Engineer: The target is a GIY-YIG nuclease family protein from Pseudomonadota.

Target sequence: MYVLKPGVKADPHRQWSLPDRIFFGYGACHILAGVFLDQPPLPGFYAERVIPAGSFLGYHVYLTNGVIAFDYHGYSILDRLLEHHKRVWSRQYDGWLCAIRRVDFNLLSTADLNKRQMRGPDQYLHDPIPRARRFIEQRDHANASAKALASA

Starting minibinder: MIEELIRALQAVGNELAQALLDEAREEARTPKGRQLLESILASLKSGNPDQDDVLVDYFMAVAARRLGPGAASEADVRRVVARLKEQVR

Computed backbone of the complex, before any changes:
Amino acid sequence: MYVLKPGVKADPHRQWSLPDRIFFGYGACHILAGVFLDQPPLPGFYAERVIPAGSFLGYHVYLTNGVIAFDYHGYSILDRLLEHHKRVWSRQYDGWLCAIRRVDFNLLSTADLNKRQMRGPDQYLHDPIPRARRFIEQRDHANASAKALASA
Amino acid sequence: MIEELIRALQAVGNELAQALLDEAREEARTPKGRQLLESILASLKSGNPDQDDVLVDYFMAVAARRLGPGAASEADVRRVVARLKEQVR
Repeated sequence: MYVLKPGVKADPHRQWSLPDRIFFGYGACHILAGVFLDQPPLPGFYAERVIPAGSFLGYHVYLTNGVIAFDYHGYSILDRLLEHHKRVWSRQYDGWLCAIRRVDFNLLSTADLNKRQMRGPDQYLHDPIPRARRFIEQRDHANASAKALASA
Repeated sequence: MIEELIRALQAVGNELAQALLDEAREEARTPKGRQLLESILASLKSGNPDQDDVLVDYFMAVAARRLGPGAASEADVRRVVARLKEQVR
């Protein structure tokens, strides 16, 4: 996933045409997270974000309860998700570094998102909120989260 | 460039800024370190409020390494970040 920056030239039509996993992995991870929090399928989840330094790519928003995470991959072990993310981006950029912070703003507010170079819900070709809701509702969350925990 | 960050650290001039300057000079000796420093400078020049968290984390880590754990508070580091932003506009 990448942060919207001046050099990003995503065509809204091309972006909207992406399969759901790619759409929510690259440019709409924060929408998925915001919709999850609006009607959470499991208790105890909050959003966190990976904030790369400067102009490095690798911005990502996911949900977690401190042990497991939910994002476009589905449920996974939080530490493994973060280890993989850092490894991938450290391979792309020498000196890659980031901060990790709990999200303390509204992930569905265009104003809050644009301030952080993310696209708001009204800035996609079509409304991504019902798309995210369908993506979330396609899972048995209790079973999937239990399977992720068991794989630890 | 990196010289801009070095001049900004010199202008702040306190013990924390000196530790950060020593770190920057060491990092500048390798291509990996130079890319990191250019990214730190980009964070300082950013209008994105998220970038302050990156700067705080990085500078806290440098302070702990060079001055000892707990030598600088997060508040101390945030004050240096603010002064550096003034220096690099």

Analyst: The structures and binding outcomes here are all computed predictions, with no measurements behind them.

Engineer: Binder A42, in helix 3, rests against target G54. Does A42E leave binding unchanged?

Analyst: Yes, predicted binding is about the same. The glutamate keeps that contact and hydrogen-bonds to target S55, but the cost of shedding water may cancel the gain. The starting design remains the current lead.

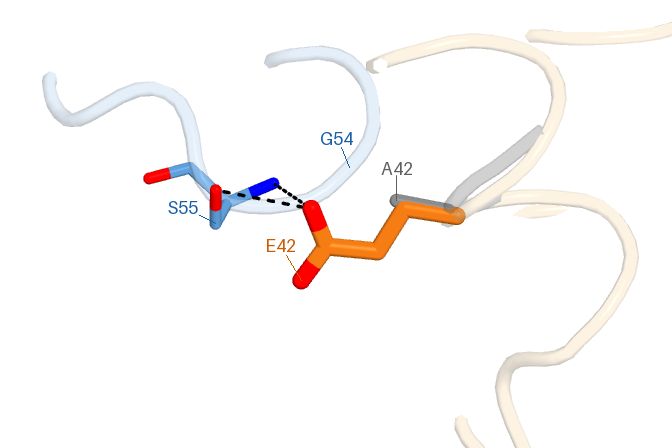
A42E beside target G54 and S55, with the old side chain gray, the new one orange and target residues blue. These views use one predicted model apiece and draw its polar contacts as dashes; the description keeps to bonds found in a majority of the models.

Engineer: Binder E26 has no steady target contact, while D57 in helix 4 forms a salt bridge with target R101. Would E26R with D57E hurt the binder's grip?

Analyst: Yes, it is predicted to weaken binding. R26 stays off the target, and E57 touches target A99 but loses the bridge. The extra carbon may misplace the charge, though neither substitution is tested alone.

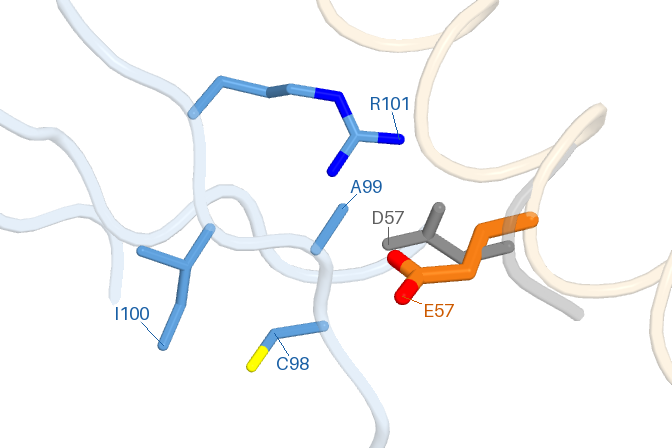
D57E near target A99 and R101.

Engineer: Binder S43 in helix 3 hydrogen-bonds to the backbone of target G54. Any binding benefit from S43M?

Analyst: None. It's a large predicted liability. Methionine trades that bond for contact with target A53, and binder Q35, S39 and A42 each lose packing. A bulky group so near the target backbone probably displaces the helix.

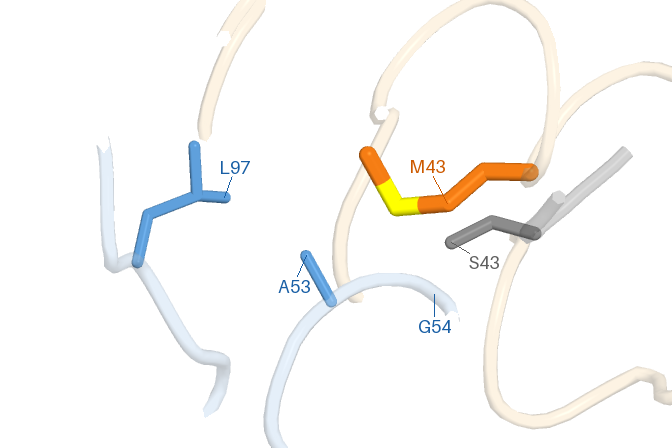
S43M with target A53, G54 and L97.

Engineer: In binder helix 4, P49 sits against target K115 and R116, and D53 forms salt bridges with target R49 and R101. Is P49V with D53G something I'd regret ordering?

Analyst: Probably; predicted binding gets much worse. V49 has no steady contact, and G53 offers only a backbone hydrogen bond to target R101. Lost packing, lost charge pairing and glycine's tendency to loosen helices could all contribute.

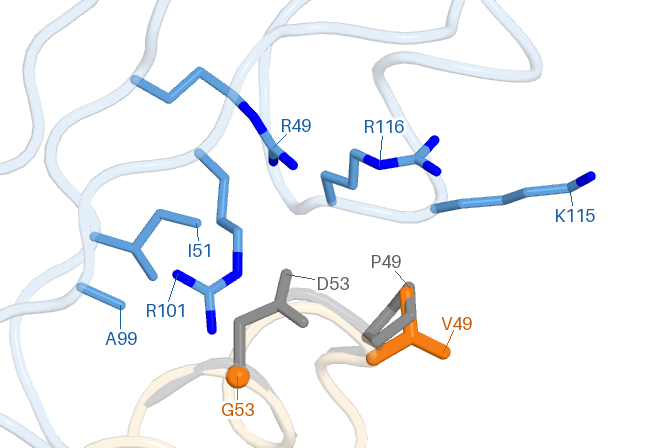
P49V and D53G with target R49, R101, K115 and R116.

Engineer: Binder Q35 touches target F56 and bonds to the D94 backbone. Binder D50 pairs with target R49 and R116 and hydrogen-bonds to Y59. Weaker or stronger with Q35N and D50W?

Analyst: Neither, by prediction, so the current lead stays. N35 only grazes its partners, while W50 lies against target I51, R116 and Q117. The broad ring may make up for the lost polar bonds.

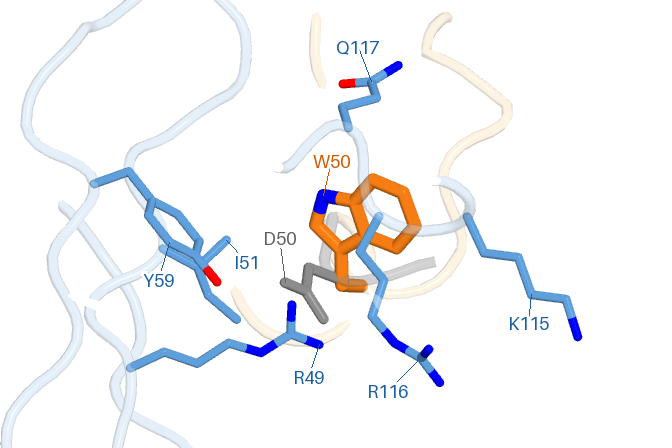
D50W among target R49, I51, Y59, R116 and Q117.

Engineer: Binder D50 and D53 hold the target's arginines, and Q51 hydrogen-bonds to the backbone of target P52 and G54. Is complex formation favoured or disfavoured by D50S, Q51A and D53L?

Analyst: Strongly disfavoured in the prediction. No reliable bound arrangement emerges, so there are no new contacts to interpret. Removing these polar groups together plausibly leaves helix 4 unanchored.

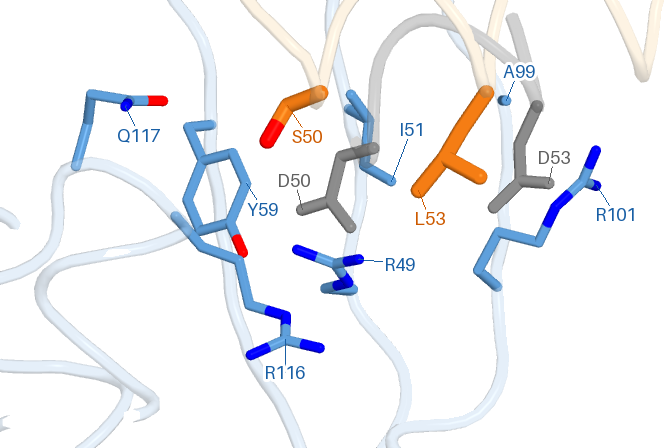
D50S and D53L with target R49, Y59, R101 and R116.

Engineer: Binder S43 bonds to target G54, D53 pairs with target R49 and R101, and Y58 leans on target L97. Do S43A, D53Q and Y58F leave binding unchanged?

Analyst: No, predicted binding falls sharply. F58 still meets target L97, but A43 cannot make the side-chain hydrogen bond, and Q53 touches target R101 without a salt bridge. Those polar losses are the likelier causes.

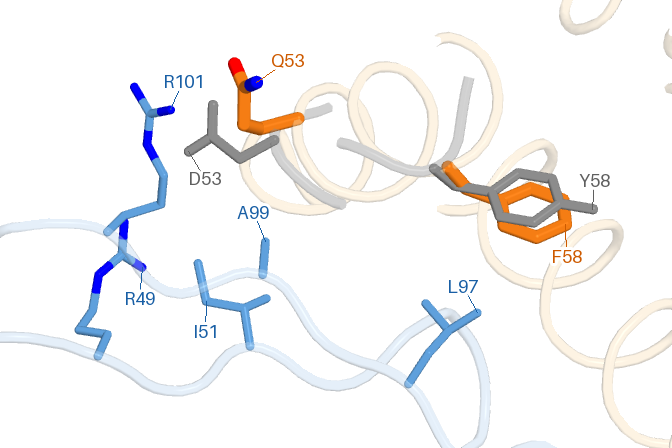
D53Q and Y58F with target R49, L97 and R101.

Engineer: Binder S39 in helix 3 nestles against target A53 and F56. Would S39A hurt the grip?

Analyst: No, it is predicted to improve it, and this variant becomes the current lead. Alanine keeps the same neighbours. It probably suits their nonpolar surface better than a hydroxyl does, and it also favours a helix.

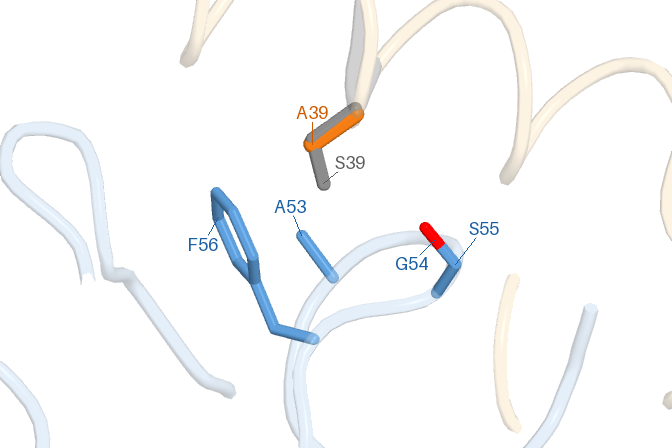
S39A beside target A53 and F56.

Engineer: Binder K32 touches target D94, S43 bonds to target G54, and D50 engages target R49, Y59 and R116. Any benefit from K32Y, S43L and D50G?

Analyst: None. Predicted binding is far worse, and the binder cannot be placed with confidence. Leucine may crowd the target backbone, as methionine seems to, but this round cannot separate that from the other changes.

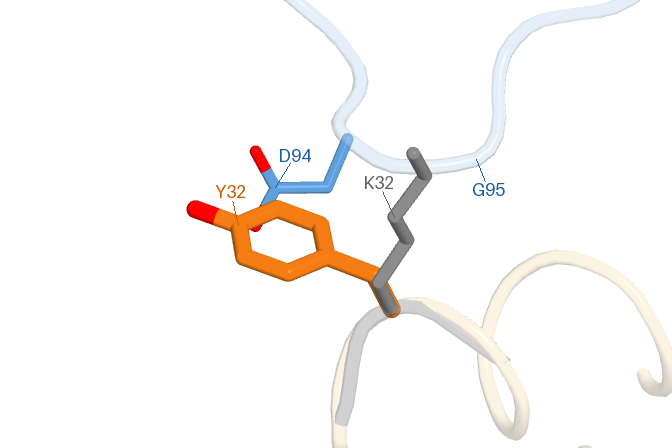
K32Y near target D94 and G95, with the variant laid onto the earlier design's pose.

Engineer: With binder K32 against target D94, and D53 bridging target R49 and R101, would I regret ordering K32R with D53E?

Analyst: No, predicted binding improves, and both join the current lead. R32 adds a hydrogen bond to the backbone of target D94. E53 loses target R49 but keeps the R101 salt bridge, and also bonds to that arginine through its own backbone. Either substitution could explain the gain.

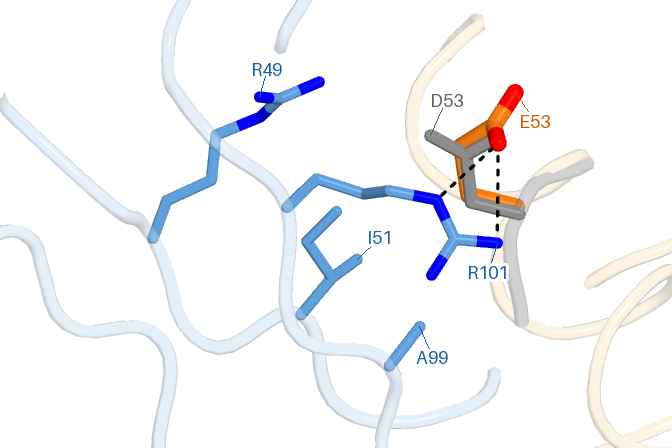
D53E with target R49, I51, A99 and R101.

Engineer: Binder L9 and D76 have no steady target contact, and R32 has that bond to target D94. Weaker or stronger with L9F, R32K and D76E?

Analyst: Neither; modelled binding holds, and the current lead is kept. F9 and E76 stay off the target, while K32 touches target D94 and G95 without the bond. That hints that D53E matters more in the previous round.

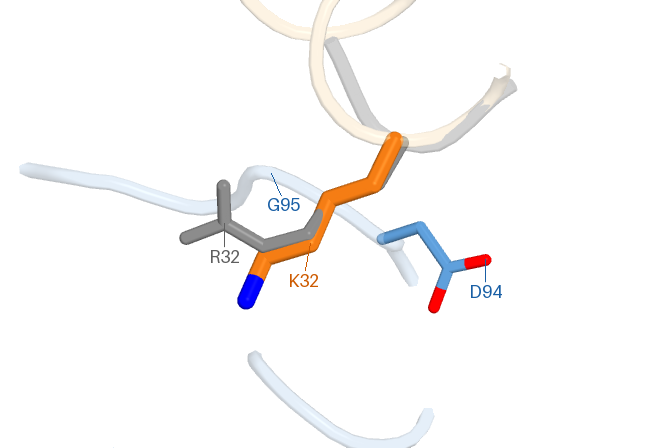
R32K beside target D94 and G95.

Engineer: Binder Q35 now touches target F56 and Y93 and bonds to the D94 and G95 backbone. Binder A42 meets target G54, and A61 has no steady partner. Is complex formation favoured or disfavoured by Q35N, A42E and A61R?

Analyst: Favoured, by prediction, so all three enter the current lead. N35 keeps the bond to target D94, E42 hydrogen-bonds to target S55, and R61 only brushes target C98. The new bonds may help, but A42E alone is neutral in the starting design, so the credit stays with the set.

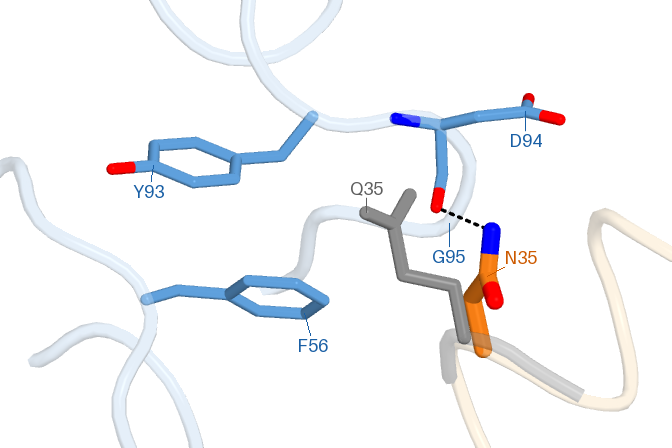
Q35N with target F56, Y93, D94 and G95.

Engineer: Binder Q51 in helix 4 bonds to the backbone of target P52 and G54. Does Q51T leave binding unchanged?

Analyst: No, computed binding drops steeply. Threonine loses those bonds and scarcely reaches target I51. It is probably too short to replace glutamine's amide, and contacts gained elsewhere don't compensate.

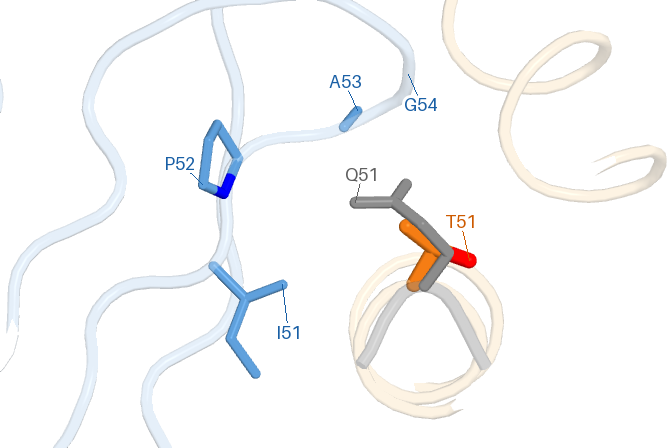
Q51T beside target I51, P52, A53 and G54.

Engineer: Binder loop residue N48 bonds to the backbone of target R116, and D57 pairs with target R101. Would N48Q with D57K hurt the grip?

Analyst: Yes, it is expected to weaken it greatly. Q48 only grazes target Q117, and binder P49 loses its packing. K57 bonds to the backbone of target C98 but puts a positive charge where R101 had an acidic partner. Both changes may do harm.

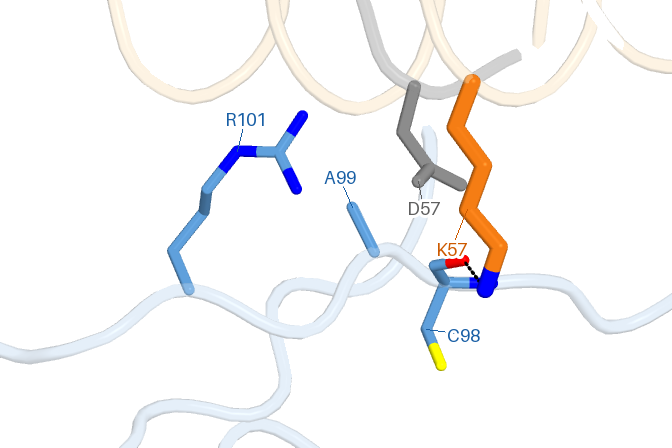
D57K with target C98, A99 and R101.

Engineer: Binder G47 has no steady contact, while N48 and Q51 bond to the target backbone at R116, P52 and G54. Any benefit from G47N, N48H and Q51M?

Analyst: None. It's a predicted liability. N47 stays off the target, and H48 keeps the bond to target R116. M51 touches target A53 without glutamine's hydrogen bonds, a likely cause, although binder D50 also loses its hold on target Y59.

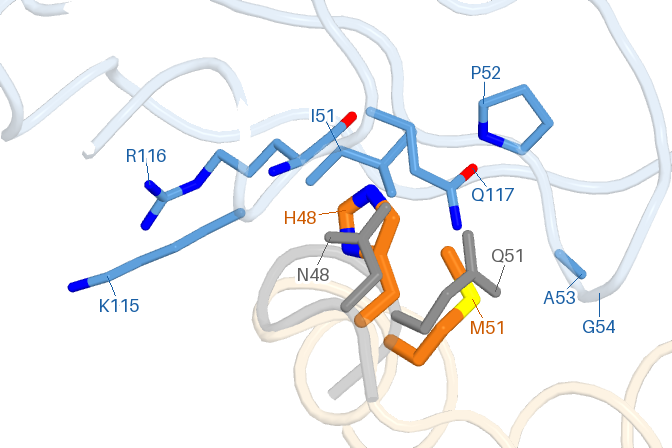
Q51M and N48H with target P52, A53, G54, R116 and Q117.

Engineer: Binder R32 touches target D94 and G95, A39 meets target A53 and F56, and E42 bonds to target S55. Would I regret ordering R32K, A39S and E42K?

Analyst: Probably; predicted binding gets worse. Contacts change little, except that K42 lacks the bond to the backbone of target S55. That loss may matter, as may returning a hydroxyl to the nonpolar patch.

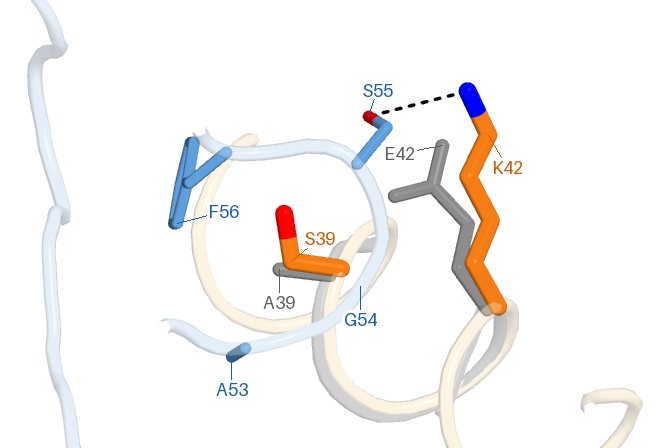
A39S and E42K with target A53, G54, S55 and F56.

Engineer: Binder N35 bonds to the backbone of target D94, and E53 holds target R101. Weaker or stronger with N35Q and E53D?

Analyst: Weaker, by prediction. Q35 keeps its bond and adds contact with target F56. D53 keeps the salt bridge but loses the backbone hydrogen bond to target R101. This fits a preference for glutamate without isolating it.

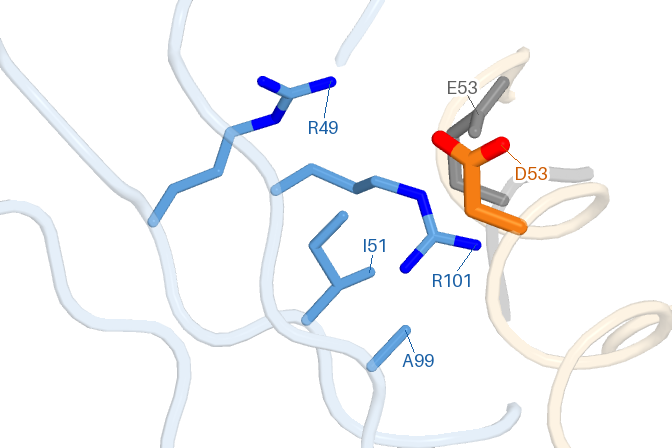
E53D with target R49, I51, A99 and R101.

Engineer: Which design is best overall?

Analyst: The current lead, carrying K32R, Q35N, S39A, A42E, D53E and A61R. It is predicted to bind far better than the start, with a confidently modelled interface.

Final sequence: MIEELIRALQAVGNELAQALLDEAREEARTPRGRNLLEAILESLKSGNPDQDEVLVDYFMRVAARRLGPGAASEADVRRVVARLKEQVR

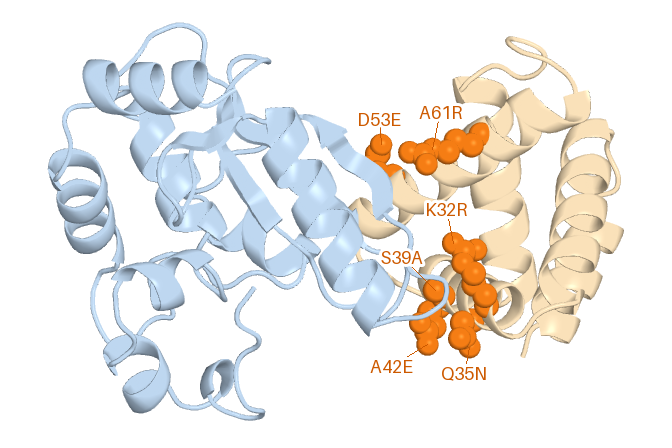
The whole final complex, with the target pale blue, the binder pale orange and side chains that differ from the start as orange spheres.

Engineer: What does this target want from a binder?

Analyst: The predictions favour small side chains where binder helix 3 meets target A53 to F56: alanine at 39 and a hydrogen-bonding serine at 43. In helix 4, they favour glutamine at 51 to reach the target backbone, with D50, E53 and D57 facing the target's arginines, though tryptophan at 50 is tolerated alongside Q35N.

Binder L36, V54 and Y58 cover target I51, A53 and L97, while binder N48 and P49 hold target R116. Binder N35, E42 and R61 are favoured as a set, and position 32 seems to accept lysine or arginine.

The clearest things to avoid are bulk at binder position 43 and a short side chain at 51. Variants that remove the acid at 53 or alter D57 also fare worse in the predictions, though always alongside other substitutions.